Side-chain substitutions in a nanobody designed against an Azospirillum DUF4089 protein

The starting design was a 125-residue nanobody (VHH) modelled against a DUF4089 domain-containing protein from Azospirillum. All structures and binding effects described here were evaluated by computer rather than measured.

Target sequence: MPIRYDADLARFEAACTVEDALPLAEWLEATAVPRVDLSACTELHTALLQLLMAARPVVAAGPEDAFLGRVIPLPPTGP

Starting nanobody: QVQLVETGGGLVQAGGSLRLSCAASGRTSIIFAMAWFRQAPGTEREFVALITLFGSTDYADSVKGRFVISRDNDKNMAYLQMNSLKSEDTAIYYCGAVVLDGGFLRLYGGGFHYWGQGTQVTVSS

Structure prediction before any mutation:
């Protein structure tokens, strides 16, 4: 599975697809202070990104990818 | 393939305003995000602002309250309204884009795989 869950941390590995969306949504809802590790993620389906932007988990580790680290903390739409 | 072209750069006095435009063209790519970066001589390129397809925005601390990013999704345009310009804002401004491929973001190169040639902004005191 490209997303591995370990208590309050989800590790995204390689290509994360739309098939990962339901388990991710369920884990995000069940986890009080979710944390994500994006350092090994190479491809991310936009459905998963939208879940991350809605839940705004702590980005515990990221690649040098400035884009994901900037957008995940943002509110879903402007003001 | 996405091609980005910046316009609107120029010379302006401190305290003045400029509006930069970035036109995106190309086949079949959905542009998830457009952003502005800038680079002054002898420095690394730095982030200025971004806007997503859904209207979420982020700004570098140094420009918050002075710069406003916007986009027109129908025209594939992004705009950077720069107000209260300072000499420290002098730089080449680059437009970058994050595109979707088959619904996916490709994360190599920081996600921004397409860049314009840049437009010079010079703020005189």
């Amino acid at each position: 599975m490209p997303i591995r869950y370990d208590a309050d941390l989800a590790r995204f590995e390689a290509a994360c697809t739309v098939e990962d969306a339901l388990p991710l949504a369920e884990w995000l809802e069940a986890t009080a202070v979710p944390r994500v590790d994006l350092s090994a993620c190479t491809e991310l389906h936009t459905a998963l990104l939208q879940l991350l932007m809605a839940a705004r988990p702590v980005v515990a580790a990221g690649p040098e990818d400035a884009f994901l680290g900037r957008v995940i903390p943002l509110p879903p739409t402007g003001p | 393939q996405v091609q980005l072209v910046e316009t609107g750069g120029g010379l302006v006095q401190a305290g003045g305003s400029l509006r930069l435009s970035c036109a995106a063209s190309g086949r079949t790519s959905i542009i998830f995000a457009m952003a502005w970066f800038r680079q002054a001589p002898g420095t690394e390129r730095e982030f200025v602002a971004l806007i997503t397809l859904f209207g979420s925005t982020d700004y570098a601390d140094s420009v918050k309250g002075r710069f406003v990013i916007s986009r027109d999704n129908d025209k594939n345009m992004a705009y950077l309204q720069m107000n209260s310009l300072k000499s420290e804002d002098t730089a080449i401004y680059y437009c970058g884009a994050v595109v979707l491929d088959g619904g996916f973001l490709r994360l190599y190169g920081g996600g921004f795989h397409y860049w314009g040639q840049g437009t010079q902004v010079t703020v005189s005191s």

Residues are numbered sequentially along each chain, without an antibody numbering scheme. In the starting model, the nanobody's CDR3 ran alongside a short target strand, with backbone hydrogen bonds from Gly103, Leu105 and Leu107 to target Thr46, Leu44 and Thr42, respectively. Nanobody Phe32, Ala33, Val98, Leu105 and Phe112 gathered around Phe67 on a target helix, while CDR2 lay against target Arg70, Val71 and Leu74. Salt bridges joined nanobody Asp58 to target Arg70, and nanobody Arg106 to target Glu43.

Each candidate carried one substitution and was compared with the parent sequence, meaning the best design up to that point. Substitutions always refer to the nanobody.

Candidate 1. In the Gly111Pro variant, altered in CDR3, the predicted bond with the target was stronger than in the parent sequence. Glycine had made no steady contact, whereas proline rested against target Asp65 and Phe67. Nanobody Phe32 also gained target Met53 and Val71, and Thr52 gained Val71, although Leu105 lost Phe67. Proline supplies a compact nonpolar ring and restricts the backbone, so it may have both filled a gap and steadied the loop. The substitution was carried forward.

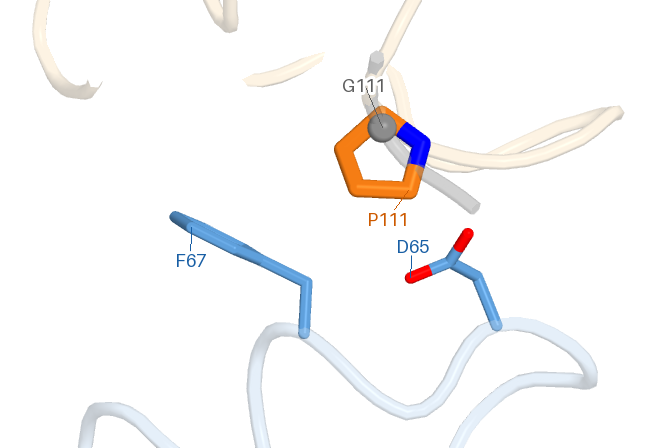
Gly111Pro beside target Asp65 and Phe67, with the old side chain in gray, the new one in orange and target residues in blue. Each close-up shows one of several predicted models, with close polar atoms joined by dashes; the text follows the consensus of the predictions, so the two can differ.

Candidate 2. The sequence containing Tyr108Asn, in CDR3, was predicted to bind the target about as tightly as the parent. Tyrosine had only grazed target Thr42, and the smaller, polar asparagine settled against it. The aromatic ring thus seemed dispensable, but the closer contact brought no clear benefit, and Tyr108 stayed.

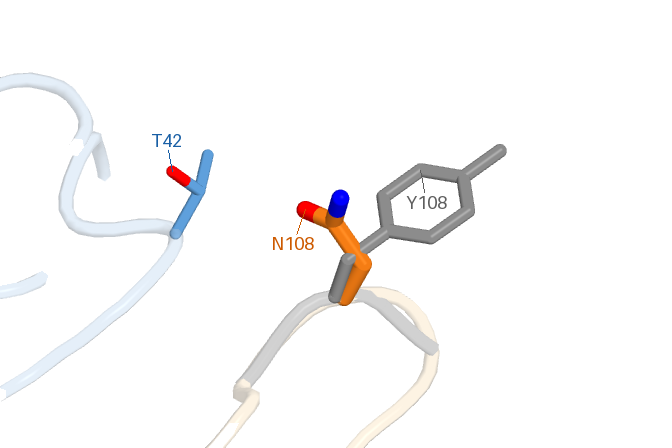
Tyr108Asn shown with target Thr42.

Candidate 3. Phe54Trp, when placed in CDR2 of the parent sequence, shifted predicted binding very unfavorably. Phenylalanine had lightly brushed target Met53 and Thr77, while tryptophan pressed against Gln50 and Met53. New contacts appeared elsewhere, including nanobody Phe37 with target Phe67, but CDR1 gave way: Phe32 lost Met53 and Phe67, and Ala33 lost Phe67. The bulky indole may have won its own contacts by displacing more valuable ones. Phe54 was retained.

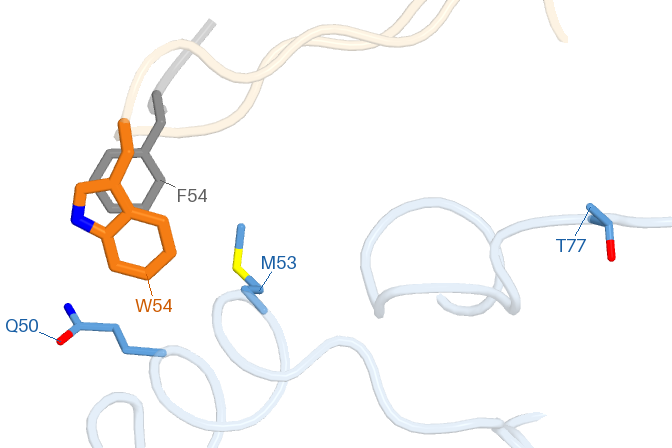
Phe54Trp shown with target Gln50, Met53 and Thr77.

Candidate 4. The computed outcome of Leu107Phe, in CDR3, was a loss in engagement of the target. Leucine had nestled among target Cys41, Thr42 and Leu68, with a backbone hydrogen bond to Thr42. Phenylalanine preserved all of this and also reached Leu44 and Pro63. Elsewhere, nanobody Arg106 lay closer against target Glu43, and Phe32 lost Met53. A flat, rigid ring may fit this site less comfortably than leucine despite touching more of it. The parent was unchanged.

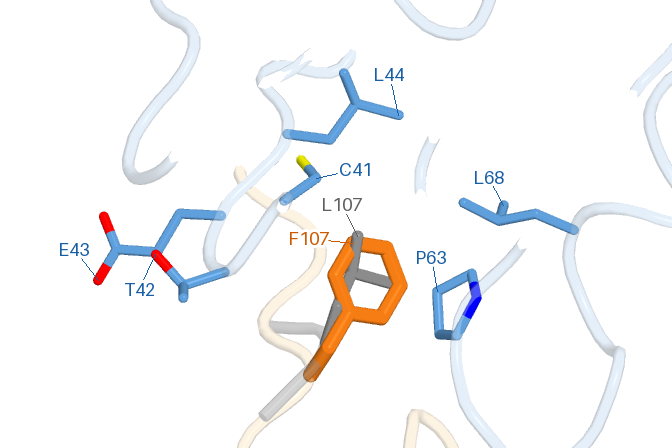
Leu107Phe among target Cys41, Thr42, Glu43, Leu44, Pro63 and Leu68.

Candidate 5. In the Pro111Leu variant, the modelled bond with the target was weaker than in the parent sequence. Like proline, leucine at this CDR3 position touched target Asp65 and Phe67. It also made a backbone hydrogen bond to Asp65, and nanobody Phe54 gained target Gln50, so the contacts did not explain the decline. Since proline outperformed both glycine and leucine, its constraint on the backbone plausibly mattered. Pro111 remained.

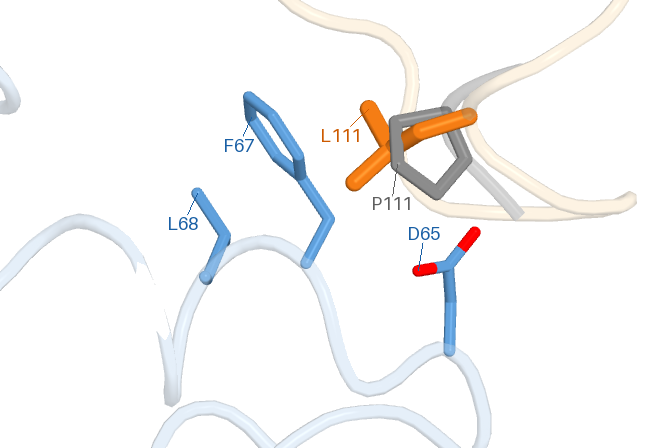
Pro111Leu beside target Asp65, Phe67 and Leu68.

Candidate 6. The sequence containing Leu100Phe, in CDR3, was predicted to bind the target far more loosely. Leucine had leaned on target Thr46, at the start of a helix just beyond the paired strand. With phenylalanine, the complex could not be modelled reliably, so no new contacts could be assigned. The larger ring may have lacked room there, and Leu100 was kept.

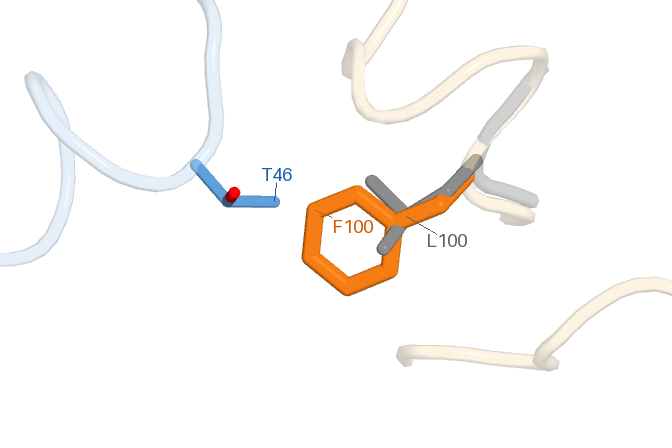
Leu100Phe shown with target Thr46.

Candidate 7. Leu107Ile, when introduced into the parent's CDR3, shifted predicted binding unfavorably. Isoleucine kept leucine's contacts with target Cys41, Thr42 and Leu68, held the backbone hydrogen bond, and added Pro63. Nearby, nanobody Leu105 exchanged target Leu49 for Leu68, while in CDR2 Thr52 lost Val71 and Phe54 gained Gln50. Isoleucine matches leucine in size but branches closer to the backbone, which suggested that shape mattered here as well as hydrophobicity. The substitution was not adopted.

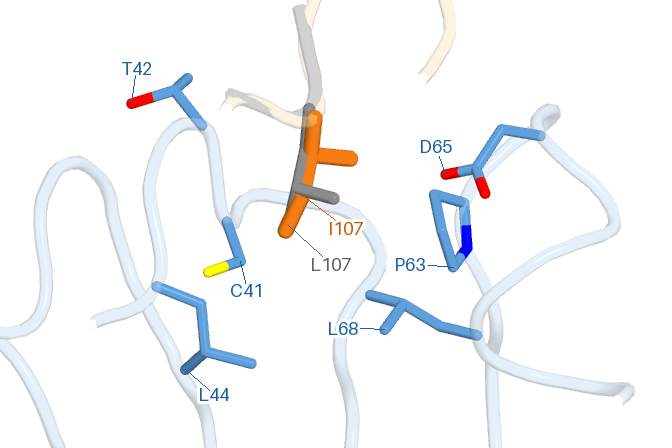
Leu107Ile among target Cys41, Thr42, Leu44, Pro63, Asp65 and Leu68.

Candidate 8. For Leu107Trp, the computed outcome was a large loss in engagement of the target. Tryptophan retained leucine's contacts and backbone hydrogen bond while spreading onto target Glu43, Leu44 and Pro63. Nanobody Phe54 and Arg106 also gained contact with target Gln50 and Glu43, respectively. The added contacts did not account for the result, but the decline from leucine through phenylalanine to tryptophan was consistent with crowding beside the paired strands. Leu107 stayed in place.

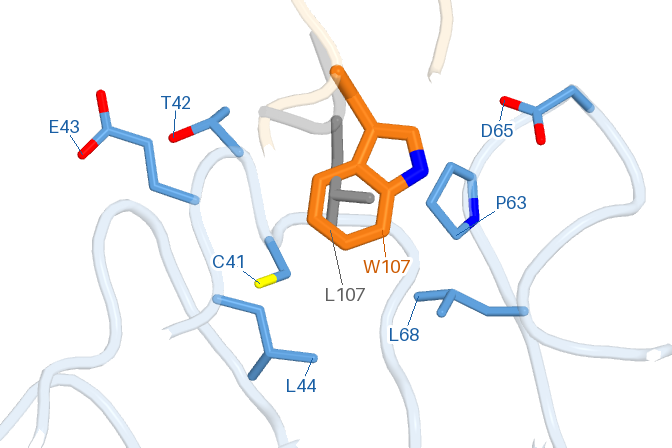
Leu107Trp among target Cys41, Thr42, Glu43, Leu44, Pro63, Asp65 and Leu68.

Candidate 9. In the Phe54Leu variant, the predicted bond with the target was about as strong as in the parent sequence. Phenylalanine had skimmed target Met53 and Thr77, and leucine skimmed only Thr77. This CDR2 side chain apparently contributed little, so it could shrink harmlessly even though enlarging it to tryptophan had been costly. The parent kept Phe54.

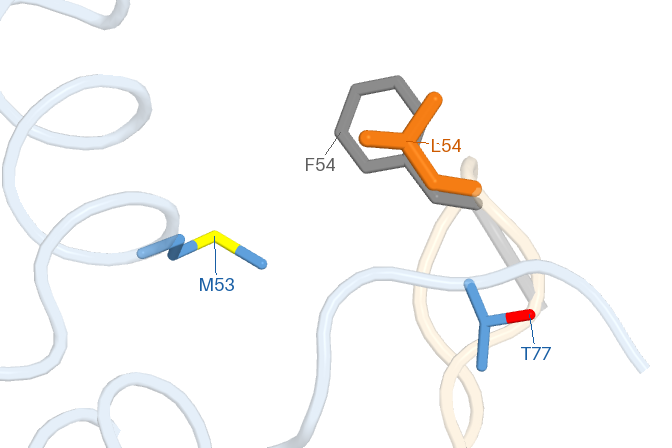
Phe54Leu shown with target Met53 and Thr77.

Candidate 10. The sequence containing Leu107Arg was expected to bind the target much more loosely. Leucine's snug arrangement with target Cys41, Thr42 and Leu68 gave way to a complex too uncertain to interpret. A long, charged side chain would probably be hard to accommodate in this largely nonpolar site, since burying a charge means stripping away its water. Leucine remained the preferred residue at this CDR3 position.

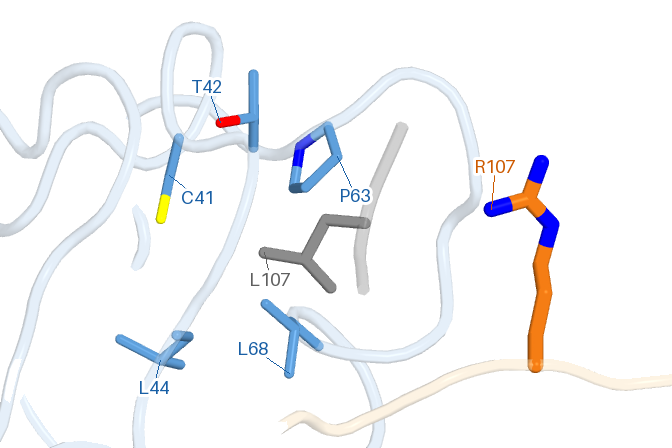
Leu107Arg, overlaid on the parent's pose, with target Cys41, Thr42, Leu44, Pro63 and Leu68.

Candidate 11. Leu100Arg, when placed in the parent's CDR3, shifted predicted binding sharply for the worse. Leucine had rested on target Thr46, but the arginine variant yielded no dependable binding geometry. Arginine and phenylalanine differ greatly in chemistry, yet both are larger than leucine, so limited space was a plausible shared explanation. The parent sequence stood.

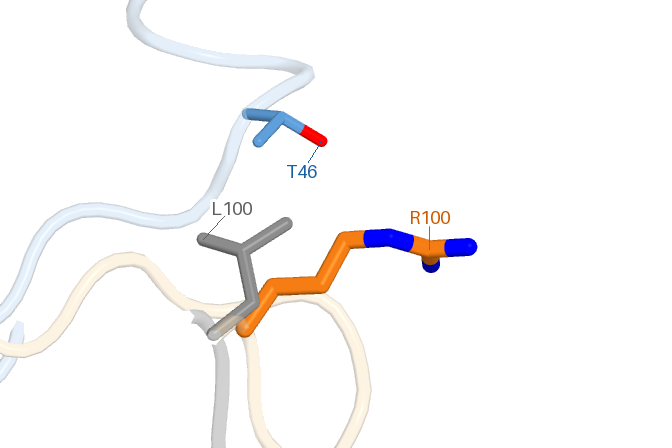
Leu100Arg shown with target Thr46.

Candidate 12. The modelled outcome of Val98Pro, near the start of CDR3, was a large loss in target engagement. Valine and proline both touched target Phe67, so contacts alone offered no explanation. Proline lacks a backbone amide hydrogen and fits poorly within strands, and it may have distorted the base of the loop. The residue that had helped at position 111 evidently depended on its backbone setting. Val98 was retained.

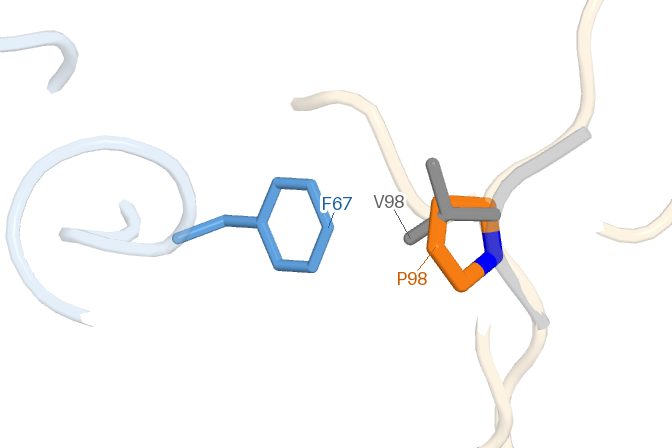
Val98Pro beside target Phe67.

Candidate 13. In the Asp58Met variant, altered in CDR2, the predicted bond with the target was far weaker than in the parent sequence. Aspartate had formed a salt bridge with target Arg70 and touched Leu74. Methionine touched both but, being neutral, could not pair with the arginine's charge. Nanobody Leu50 also lost target Arg70, Thr52 lost Val71, and Phe32 lost Met53. Either the missing charge or this wider loosening could have been responsible. Asp58 was kept.

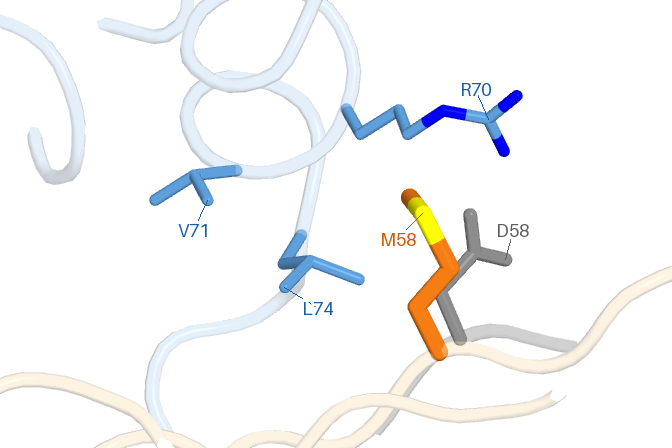
Asp58Met beside target Arg70, Val71 and Leu74.

Candidate 14. The sequence containing Phe54Tyr was predicted to bind with essentially unchanged tightness. In place of phenylalanine's glancing contacts with target Met53 and Thr77, tyrosine formed a hydrogen bond to Gln50. Meanwhile, its CDR2 neighbor Ser56 lost a hydrogen bond to the backbone of target Pro75. The changes may have offset each other, and exposed hydrogen bonds often add little because water competes for them. The substitution was not carried forward.

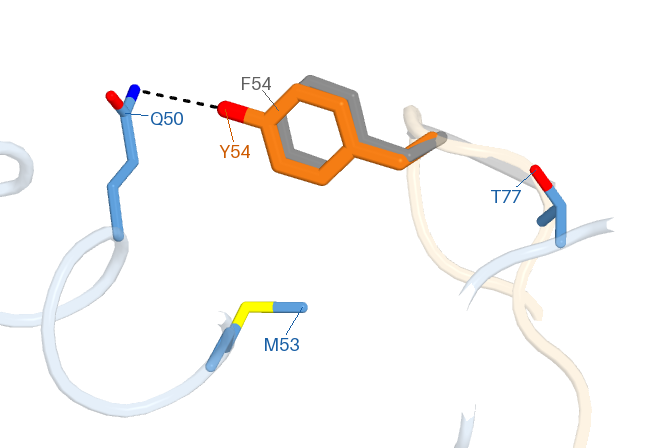
Phe54Tyr shown with target Gln50, Met53 and Thr77.

Candidate 15. Thr57Val, when placed in the parent's CDR2, left predicted binding about where it was. Both residues made only marginal contact with target Leu74. Replacing a hydroxyl with a methyl group preserves the side chain's shape, and the added hydrophobicity probably had little target surface to act on. Thr57 remained.

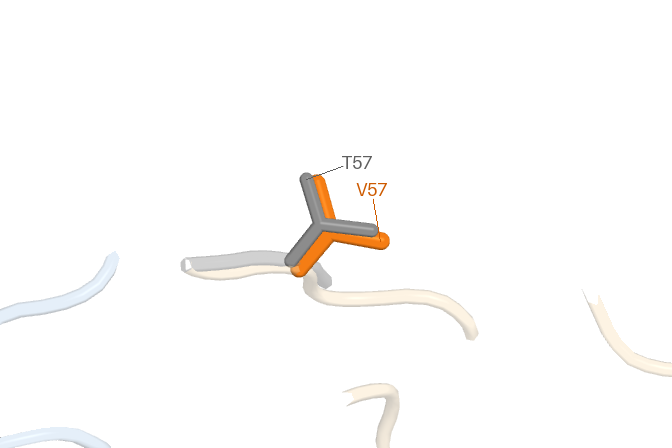
Thr57Val, with no target residue close enough to be drawn.

Candidate 16. The computed outcome of Phe104Met, in CDR3, was an improvement in engagement of the target. Phenylalanine had covered target Thr17 and the strand residues Glu43, Leu44 and His45. Methionine kept the strand contacts but not Thr17. Nanobody Leu105 gained target Thr46 and Phe54 gained Gln50, while Phe32 lost Met53 and Val71. A slender, flexible side chain may have followed the strand's surface more easily than a rigid ring. This candidate became the parent sequence.

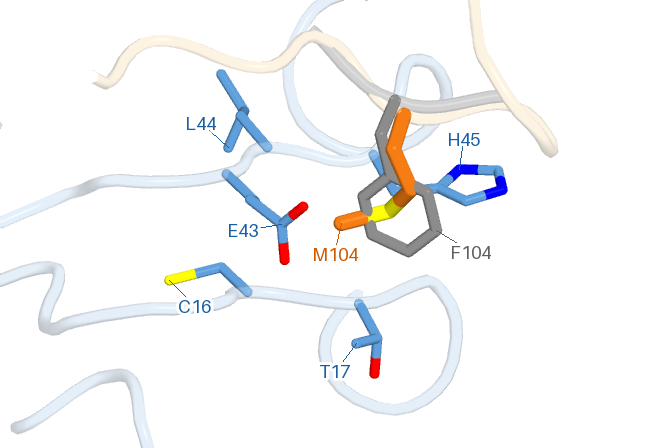
Phe104Met beside target Cys16, Thr17, Glu43, Leu44 and His45.

Candidate 17. In the Thr52Leu variant, altered in CDR2, the predicted bond with the target was stronger than in the parent sequence. Threonine had by then been only just reaching target Val71, whereas leucine sat firmly against it. A longer, nonpolar side chain probably suited this hydrophobic helix surface better. Nanobody Leu50 lost Val71, Phe54 lost Gln50, and Asp58 lost its salt bridge with Arg70, indicating that this charge pair was not indispensable in the new setting. The substitution was kept.

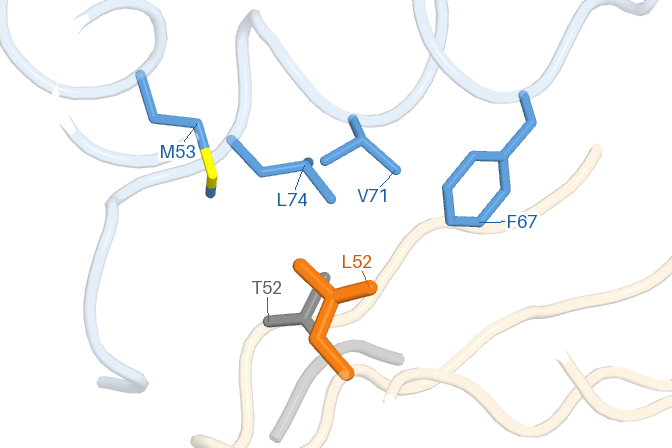
Thr52Leu among target Met53, Phe67, Val71 and Leu74.

The best design overall combined Thr52Leu + Phe104Met + Gly111Pro. Its modelled interface was confident, and its predicted binding was far better than that of the starting nanobody.

Final nanobody: QVQLVETGGGLVQAGGSLRLSCAASGRTSIIFAMAWFRQAPGTEREFVALILLFGSTDYADSVKGRFVISRDNDKNMAYLQMNSLKSEDTAIYYCGAVVLDGGMLRLYGGPFHYWGQGTQVTVSS

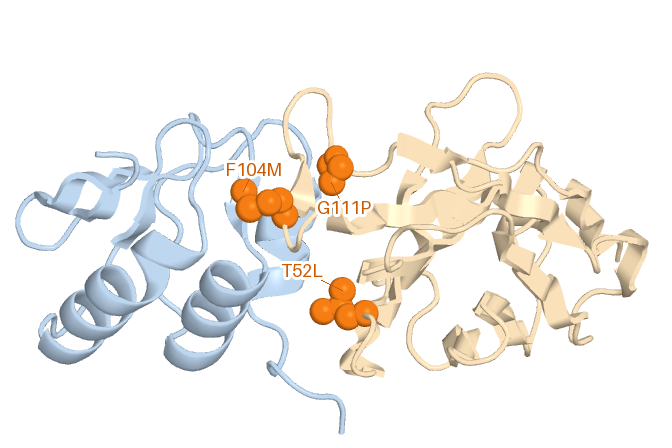
The final complex, with the target in pale blue, the nanobody in pale orange and side chains that differ from the start as orange spheres.

The predictions favored a binder that paired its CDR3 backbone with the target from Thr42 to Thr46 and surrounded target Phe67 with nonpolar side chains, here Phe32, Ala33, Val98, Pro111 and Phe112. Along the strand, they preferred flexible methionine at nanobody position 104 and leucine at both 100 and 107. On the helix carrying Phe67, they favored proline at position 111 and leucine at 52, the latter covering target Val71. Aspartate was preferred to methionine at 58, near target Arg70 and Leu74, although the final model lacked its salt bridge.

Positions 54, 57 and 108 tolerated the modest changes tried, without predicted gain. The models argued against tryptophan at 54, proline at 98, phenylalanine or arginine at 100, and aromatic, beta-branched or positively charged replacements at 107. Throughout, a side chain's fit to its site appeared to matter more than how much of the target it touched.